Side-chain replacements in a minibinder against an ASCH domain-containing protein

The target is an ASCH domain-containing protein from Dietzia timorensis.

Target sequence: MDDLPVVEFALPGPLREKLVAGIVAGDKTTTSSLYEEWRRDREPLPPVGRREVVVDSAGVGICITETVRISTCRLADITLSHAVGEGEGFTNVAAWRSAHEGFWNSAEFRASVGEPQLRIDDDTLIVCEEFRLVSLLSP

Starting binder sequence: MARFKNAEDMTPEERAEYRREYEALQADHARRMREASSGEERRAADRRFRKQLMALVLFVGLFLDR

Co-folded model of the target and the binder:
């Protein structure tokens, strides 16, 4: 239990609390990143079966998640199920895509990956991670 | 920490809040980079930063529909 890696969604505050609540409620089961991020880092994608402890704003372990699926697909092929699973209120893929393209095209993101010319289009590869809640750690 | 969308759609107050949150993320990232003792730890810090940044940016969109 204490040996599992910790995952911290956002900095402590209302955003973390919202995301953590979504995981506990079963509303957040997916997350997205660009394949290019992993390629540049020369890192393997997260393995299926990895467990992580989700912490609240005080750093207290709230739940354990387990990765159940990792896939790479085109931006144009993102499914509604994946978009809804972000747990952020997306009800259609277009809204999901607009928000994520906004992030991936941002100066902040491009600076973080060192890719000022990164092209985001239909063929951009997205790492789609799905996870499930496997236990609650409530006191 | 409200509803950031993009610079054109933000009020001055919203932009200031986003900037404060972004600067907090940068400070946390800089600290982790200073504490890192390996390439793996630095890459992990970078991935952490990008995830937290994504959550911050997407947070703006979520407030519009609530």
């Amino acid at each position: 239990m204490d040996d599992l890696p910790v995952v911290e969604f956002a900095l402590p505050g209302p955003l973390r609390e919202k995301l953590v609540a979504g995981i506990v409620a079963g509303d957040k089961t997916t997350t997205s990143s660009l394949y290019e991020e992993w390629r540049r880092d020369r890192e393997p994608l997260p393995p299926v079966g990895r467990r992580e402890v989700v912490v609240d704003s005080a750093g207290v372990g709230i739940c354990i998640t387990e990765t159940v699926r990792i896939s790479t697909c085109r931006l144009a092929d993102i499914t509604l199920s994946h978009a809804v699973g972000e747990g952020e209120g997306f009800t259609n893929v277009a809204a999901w895509r607009s928000a994520h393209e906004g992030f991936w095209n941002s100066a902040e993101f491009r600076a973080s990956v060192g890719e000022p010319q990164l092209r985001i289009d239909d063929d951009t590869l997205i790492v789609c991670e799905e996870f499930r809640l496997v236990s609650l750690l409530s006191p | 920490m409200a509803r950031f969308k993009n610079a054109e759609d933000m009020t001055p107050e919203e932009r200031a809040e986003y900037r404060r949150e972004y600067e907090a993320l940068q400070a946390d990232h800089a600290r982790r980079m200073r504490e890192a003792s390996s390439g793996e730890e630095r890459r992990a810090a970078d991935r952490r930063f990008r995830k937290q940044l994504m959550a911050l940016v997407l947070f703006v969109g979520l407030f519009l529909d609530r």

All structures and binding outcomes here are computed predictions, not measurements.

1. For the binder variant with Tyr18 to Leu and Arg47 to Ile, predicted binding is worse, so the starting design remains the parent sequence. On helix 1, Leu18 gives up the tyrosine's hydrogen bond to target Glu108. On helix 2, Arg47 lies against target Trp38 and forms a salt bridge with target Glu43, whereas Ile47 meets only target Asp41. The binder also shifts. Losing polar partners for acidic groups may be the cost, but either replacement could be responsible.

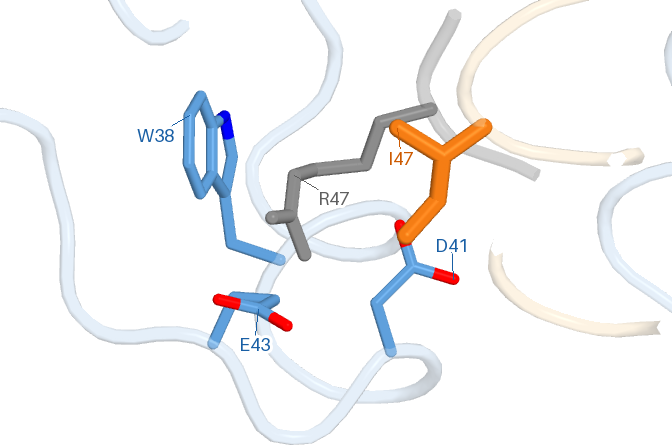
Arg47 to Ile near target Trp38, Asp41 and Glu43, with the old side chain gray, the new one orange and target residues blue. The close-ups each come from a single predicted structure, whose polar contacts are dashed; the description keeps to bonds found in a majority of the models.

2. With Arg50 to Glu in place, the binder is predicted to fall far short of the parent sequence. Arg50, on helix 2, forms salt bridges with target Glu37 and Asp41 and rests against target Phe109, Ser112 and Val113. The variant cannot be placed reliably, plausibly because glutamate brings a negative charge to an already acidic patch.

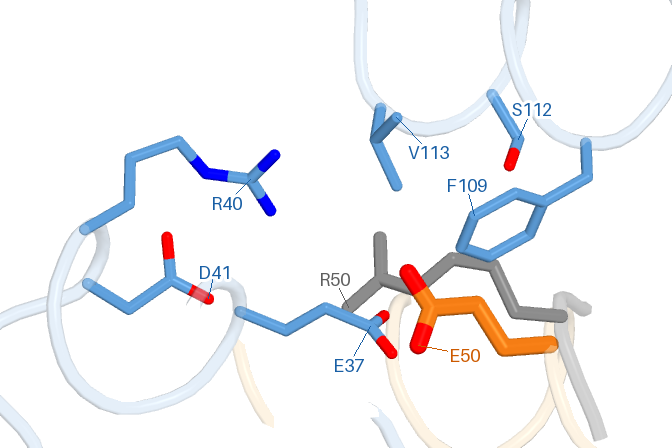
Arg50 to Glu among target Glu37, Asp41, Phe109, Ser112 and Val113.

3. The binder is changed by Leu58 to Glu and Leu62 to Ala, with essentially no net effect on predicted binding. In a shifted pose, position 58 on helix 2 leaves target Ala99 and His100 and pairs with target Lys28, close to the like-charged target Glu86. Loop position 62 loses its contacts with target Lys18 and Glu88. Gains and losses may cancel, and neither replacement is kept.

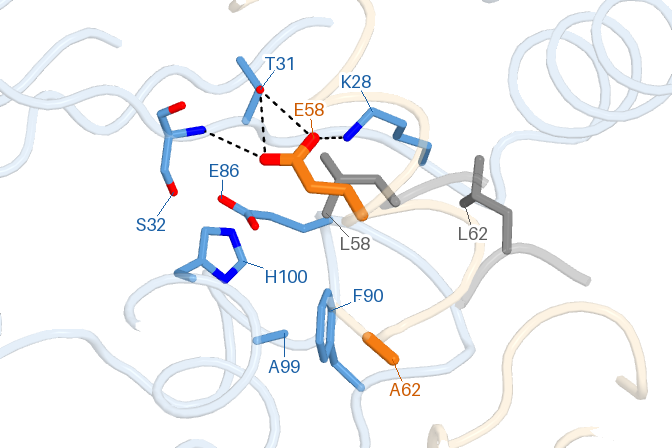
Leu58 to Glu and Leu62 to Ala, with target Lys28, Glu86, Phe90, Ala99 and His100.

4. Incorporating Arg50 to His and Met54 to Ser is expected to reduce affinity sharply. No dependable pose emerges, so we reason from the parent sequence. Histidine, shorter and mostly neutral, is unlikely to maintain the salt bridges to target Glu37 and Asp41, and serine offers little to replace methionine against target Phe103. The two effects cannot be separated.

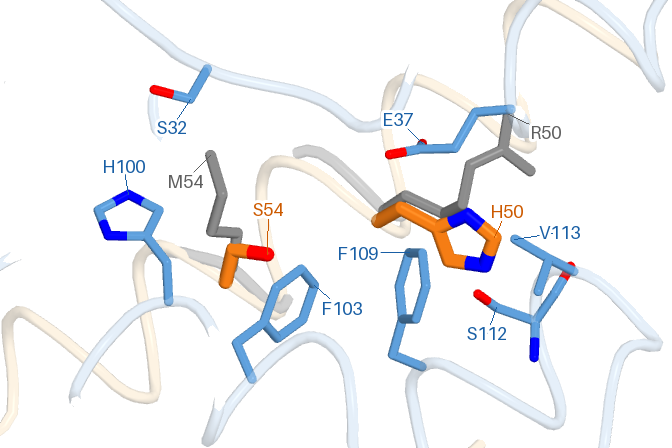
Arg50 to His and Met54 to Ser, with target Glu37, His100, Phe103 and Phe109.

5. With Ala55 to Glu, predicted binding goes up, and this variant becomes the parent sequence. The alanine, on helix 2, only grazes target Leu15 and Leu19. Glutamate reaches target Phe9 and Leu19 and hydrogen-bonds to the backbone of target Ala10, while binder Gln52 gains a bond to the backbone of target Glu8. A charged residue can evidently suit hydrophobic surroundings, probably because its carbons pack while its tip finds a polar partner.

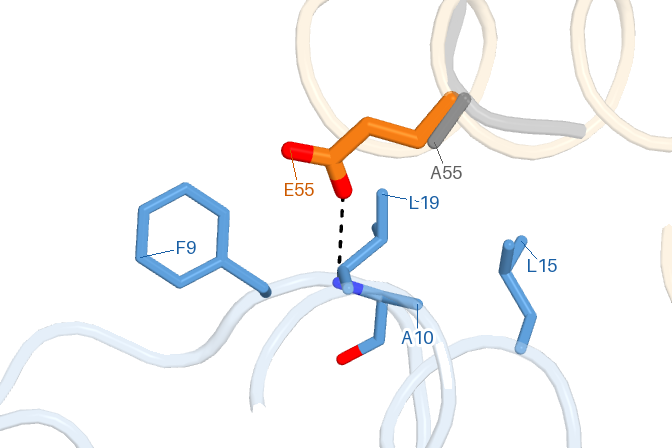
Ala55 to Glu beside target Phe9, Ala10, Leu15 and Leu19.

6. Against the target, Gln52 to Arg makes for a worse predicted binder. This helix 2 glutamine hydrogen-bonds to the target backbone at Glu8 and Ala10. Arginine trades those bonds for a salt bridge with target Glu8 and approaches the positive target Arg16. The new ion pair apparently does not repay the lost bonds and possible repulsion.

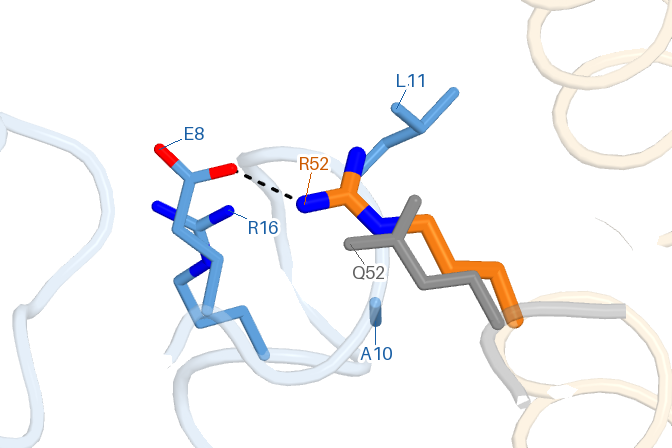
Gln52 to Arg near target Glu8, Ala10, Leu11 and Arg16.

7. For the Arg47 to Asn variant, modelled binding is far worse. In the parent sequence, Arg47 stretches along target Trp38 and Glu43. The variant's placement is too uncertain to read contacts from, but asparagine presumably lacks the reach and positive charge that suit this patch.

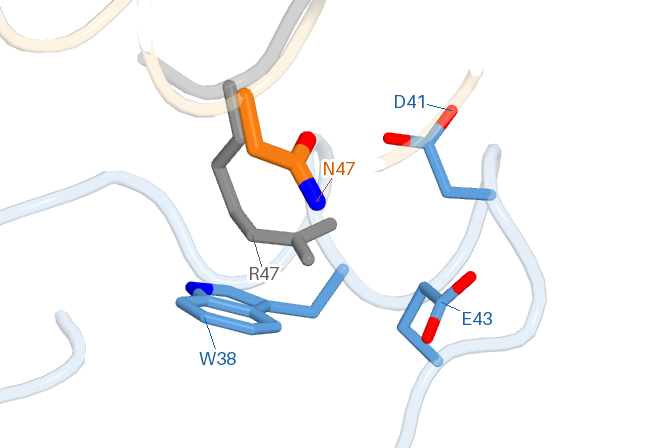
Arg47 to Asn with target Trp38, Asp41 and Glu43.

8. With Tyr22 to Ile in place, the binder roughly matches the parent sequence in predicted binding. This helix 1 position loses touch with target Glu108, while binder Lys51 gains a hydrogen bond to the backbone of target Glu8. The ring's contact seems dispensable or readily offset, though Tyr22 is retained.

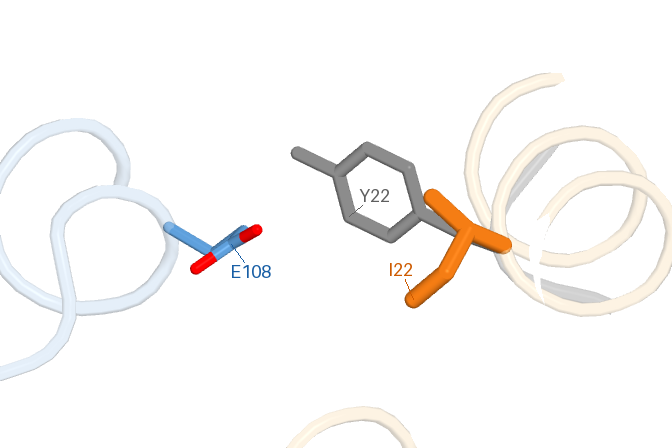
Tyr22 to Ile near target Glu108.

9. The binder is changed by Tyr18 to Trp, and no appreciable change in predicted binding follows. A hydrogen bond to target Glu108 gives way to ring packing on the same residue, suggesting that this bond is not essential. The parent sequence stands.

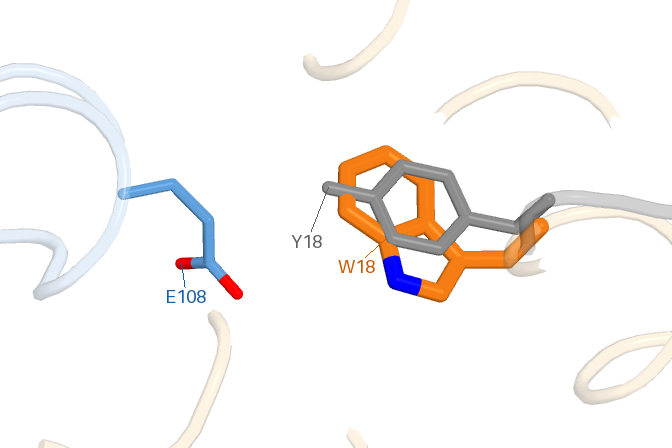
Tyr18 to Trp beside target Glu108.

10. Incorporating Phe49 to His and Glu55 to Phe is predicted to reduce affinity. On helix 2, position 49 loses contact with target Ser112. Phe55 still lies against target Phe9 and Leu19 and adds target Lys28, but cannot make glutamate's hydrogen bond to the backbone of target Ala10. This fits a role for that bond, although His49 may share the blame.

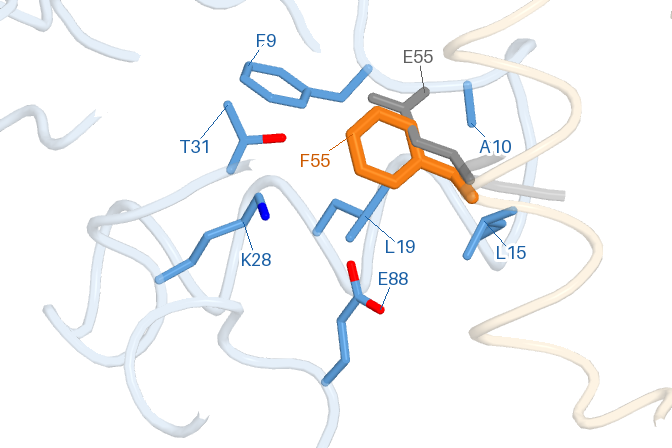
Glu55 to Phe among target Phe9, Ala10, Leu19 and Lys28.

11. With Phe59 to Tyr and Leu62 to Phe, computed binding stays about level. Tyr59, on helix 2, keeps the contacts with target Leu15 and Lys18, and Phe62 newly reaches target Phe90. An added contact need not bring a benefit, and neither replacement is carried forward.

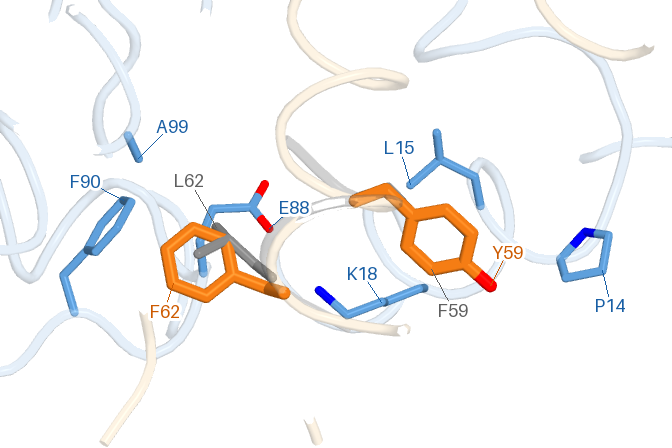
Phe59 to Tyr and Leu62 to Phe, with target Leu15, Lys18 and Phe90.

12. Phe4 to Val makes for an essentially unchanged binder in the prediction. The smaller side chain, in the binder's N-terminal loop, no longer rests on target Ala99, so that contact appears to contribute little. The parent sequence keeps Phe4.

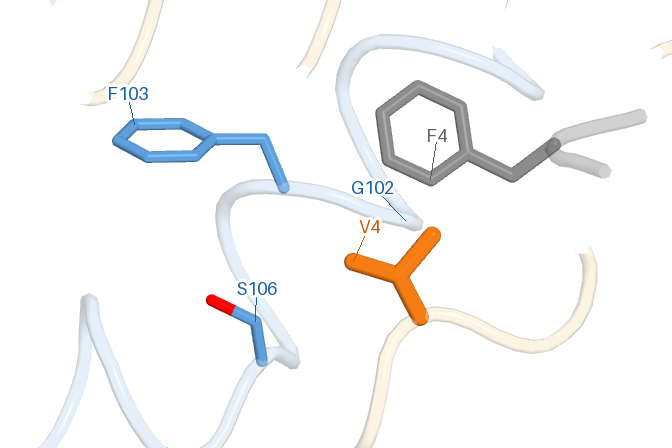
Phe4 to Val with target Gly102, Phe103 and Ser106.

13. The Arg3 to Glu variant is predicted to bind much like the parent sequence and is not adopted. Neither side chain holds a consistent target contact from this loop, which probably explains why charge reversal is tolerated here, unlike at binder position 50.

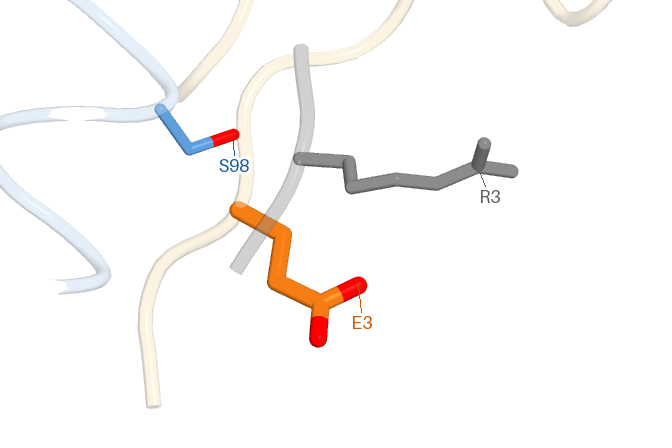
Arg3 to Glu with target Ser98.

14. With Phe4 to Leu and Phe59 to Pro in place, the binder is predicted to underperform the parent sequence by a wide margin. It has no trustworthy pose. Proline could distort helix 2 as well as remove the ring that meets target Leu15 and Lys18. Since binder position 4 tolerates valine, Pro59 is the likelier cause, though it is not tested alone.

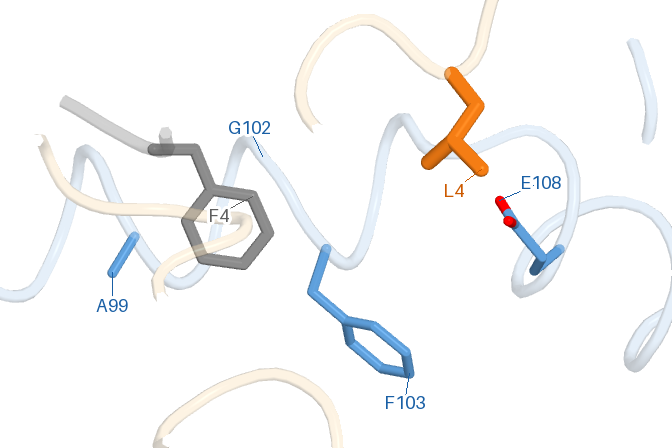
Phe4 to Leu with target Ala99, Gly102, Phe103 and Glu108.

15. The binder is changed by Arg32 to Lys, and predicted binding is enhanced, giving a new parent sequence. Both side chains form a salt bridge from helix 1 to target Glu8, so the local contact does not explain the gain. Rearrangements elsewhere may contribute: binder Arg48 exchanges its salt bridge with target Glu8 for a bond to that residue's backbone, and binder Lys51 hydrogen-bonds to target Thr31.

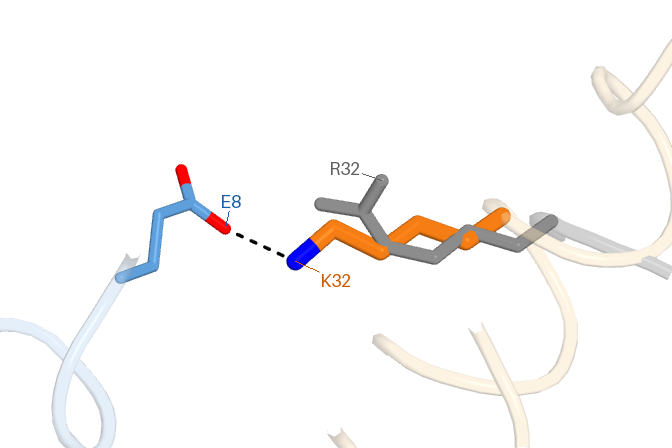
Arg32 to Lys beside target Glu8.

16. Incorporating Arg66 to Gln is not expected to alter affinity much. The binder's C-terminal arginine only brushes target Asn105, and glutamine finds no lasting partner, so little seems to be at stake. Arg66 stays.

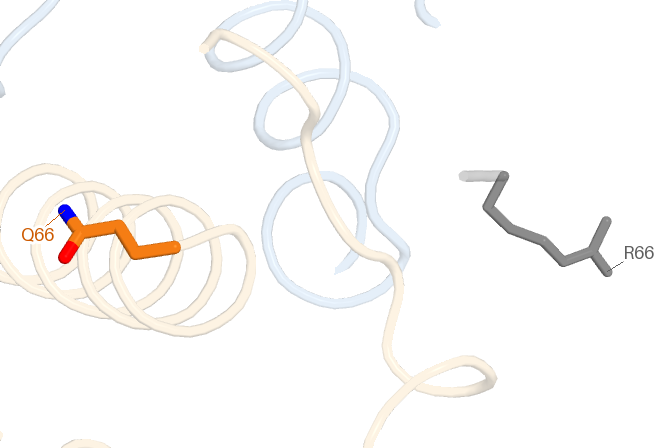
Arg66 to Gln, with no target residue near enough to be drawn.

17. With Leu58 to Tyr, predicted binding drops steeply. Leucine sits against target Glu88 and Ala99, whereas the variant yields no credible bound arrangement. The ring or its hydroxyl may be hard to accommodate, but this trial cannot say which.

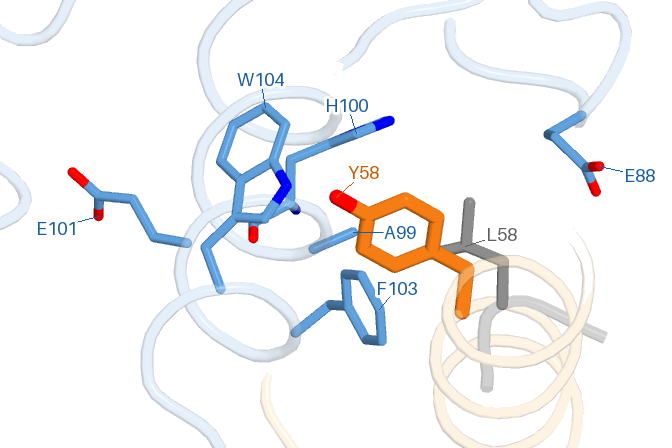
Leu58 to Tyr among target Glu88, Ala99, His100 and Phe103.

18. Together, Glu21 to Phe and Leu58 to Phe make for a better predicted binder, and both enter the parent sequence. Phe58 keeps leucine's contacts with target Glu88 and Ala99 and adds target Phe90 and His100. On helix 1, position 21 goes from no regular contact to a glancing one with target Leu11. Aromatic packing at 58 is an attractive explanation, and would implicate the hydroxyl in trial 17, but neither replacement is isolated.

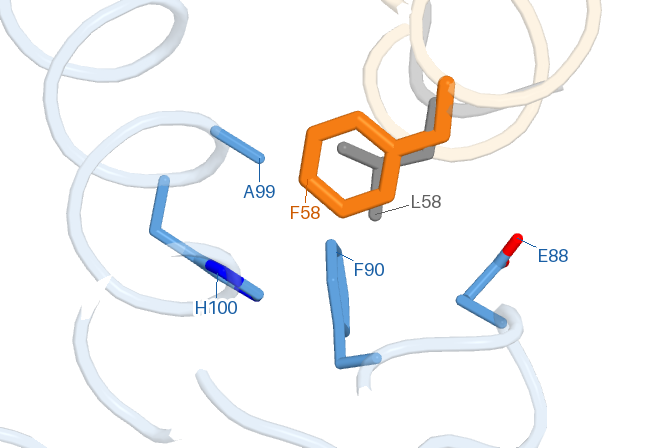
Leu58 to Phe among target Glu88, Phe90, Ala99 and His100.

19. For the variant with Asp28 to Arg and Arg50 to Ile, predicted binding is far worse. On helix 1, Arg28 turns a like-charge approach to target Glu8 into a salt bridge, but comes near target Arg16. Ile50 still touches target Phe109 and Ser112, yet loses the salt bridge to target Glu37 and the hydrogen bonds to target Ser112. Alongside trial 2, this suggests that position 50 needs arginine's polar tip, although Arg28 may also do harm.

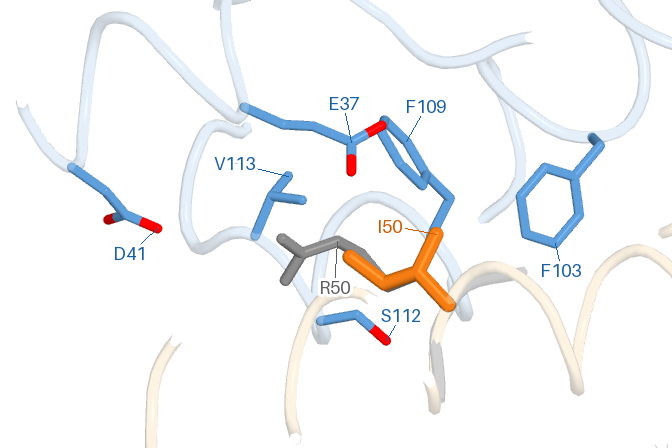
Arg50 to Ile among target Glu37, Phe103, Phe109 and Ser112.

The best design overall comes from trial 18. It carries Glu21 to Phe, Arg32 to Lys, Ala55 to Glu and Leu58 to Phe, and is predicted to bind far better than the starting design, with a confidently modelled interface.

Final binder sequence: MARFKNAEDMTPEERAEYRRFYEALQADHARKMREASSGEERRAADRRFRKQLMELVFFVGLFLDR

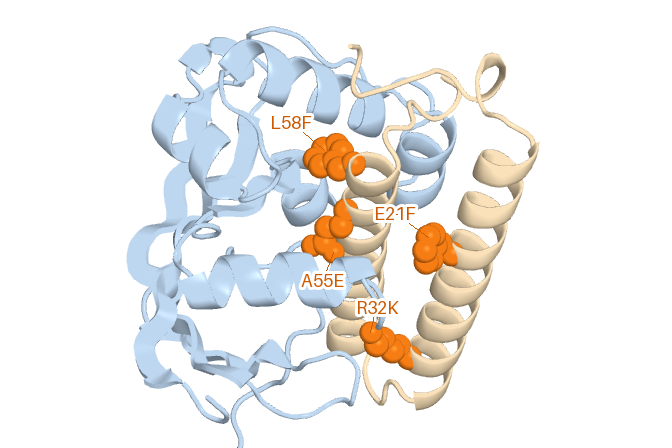
The whole final complex, with the target pale blue, the binder pale orange and side chains that differ from the start as orange spheres.

The predictions favor an interface carried mainly by binder helix 2. They favor arginine at binder positions 47 and 50, where it can pair with target Glu37, Asp41 and Glu43 while lying against target Trp38 and Phe109. Along the target backbone from Glu8 to Ala10, they favor hydrogen-bonding side chains, namely binder Gln52 and Glu55. Hydrophobic binder residues Leu53 and Met54 cover target Phe103, and binder Phe58, favored in combination with Phe21, fits beside target Phe90 and His100. On helix 1, lysine is preferred to arginine at position 32, opposite target Glu8, while the single replacements near the binder's ends make little difference.

The predictions argue against acidic, short or purely hydrophobic substitutes for the binder's Arg47 and Arg50, against arginine at 52 and against tyrosine at 58. On the less certain evidence of paired replacements, they also disfavor phenylalanine at 55 and proline at 59.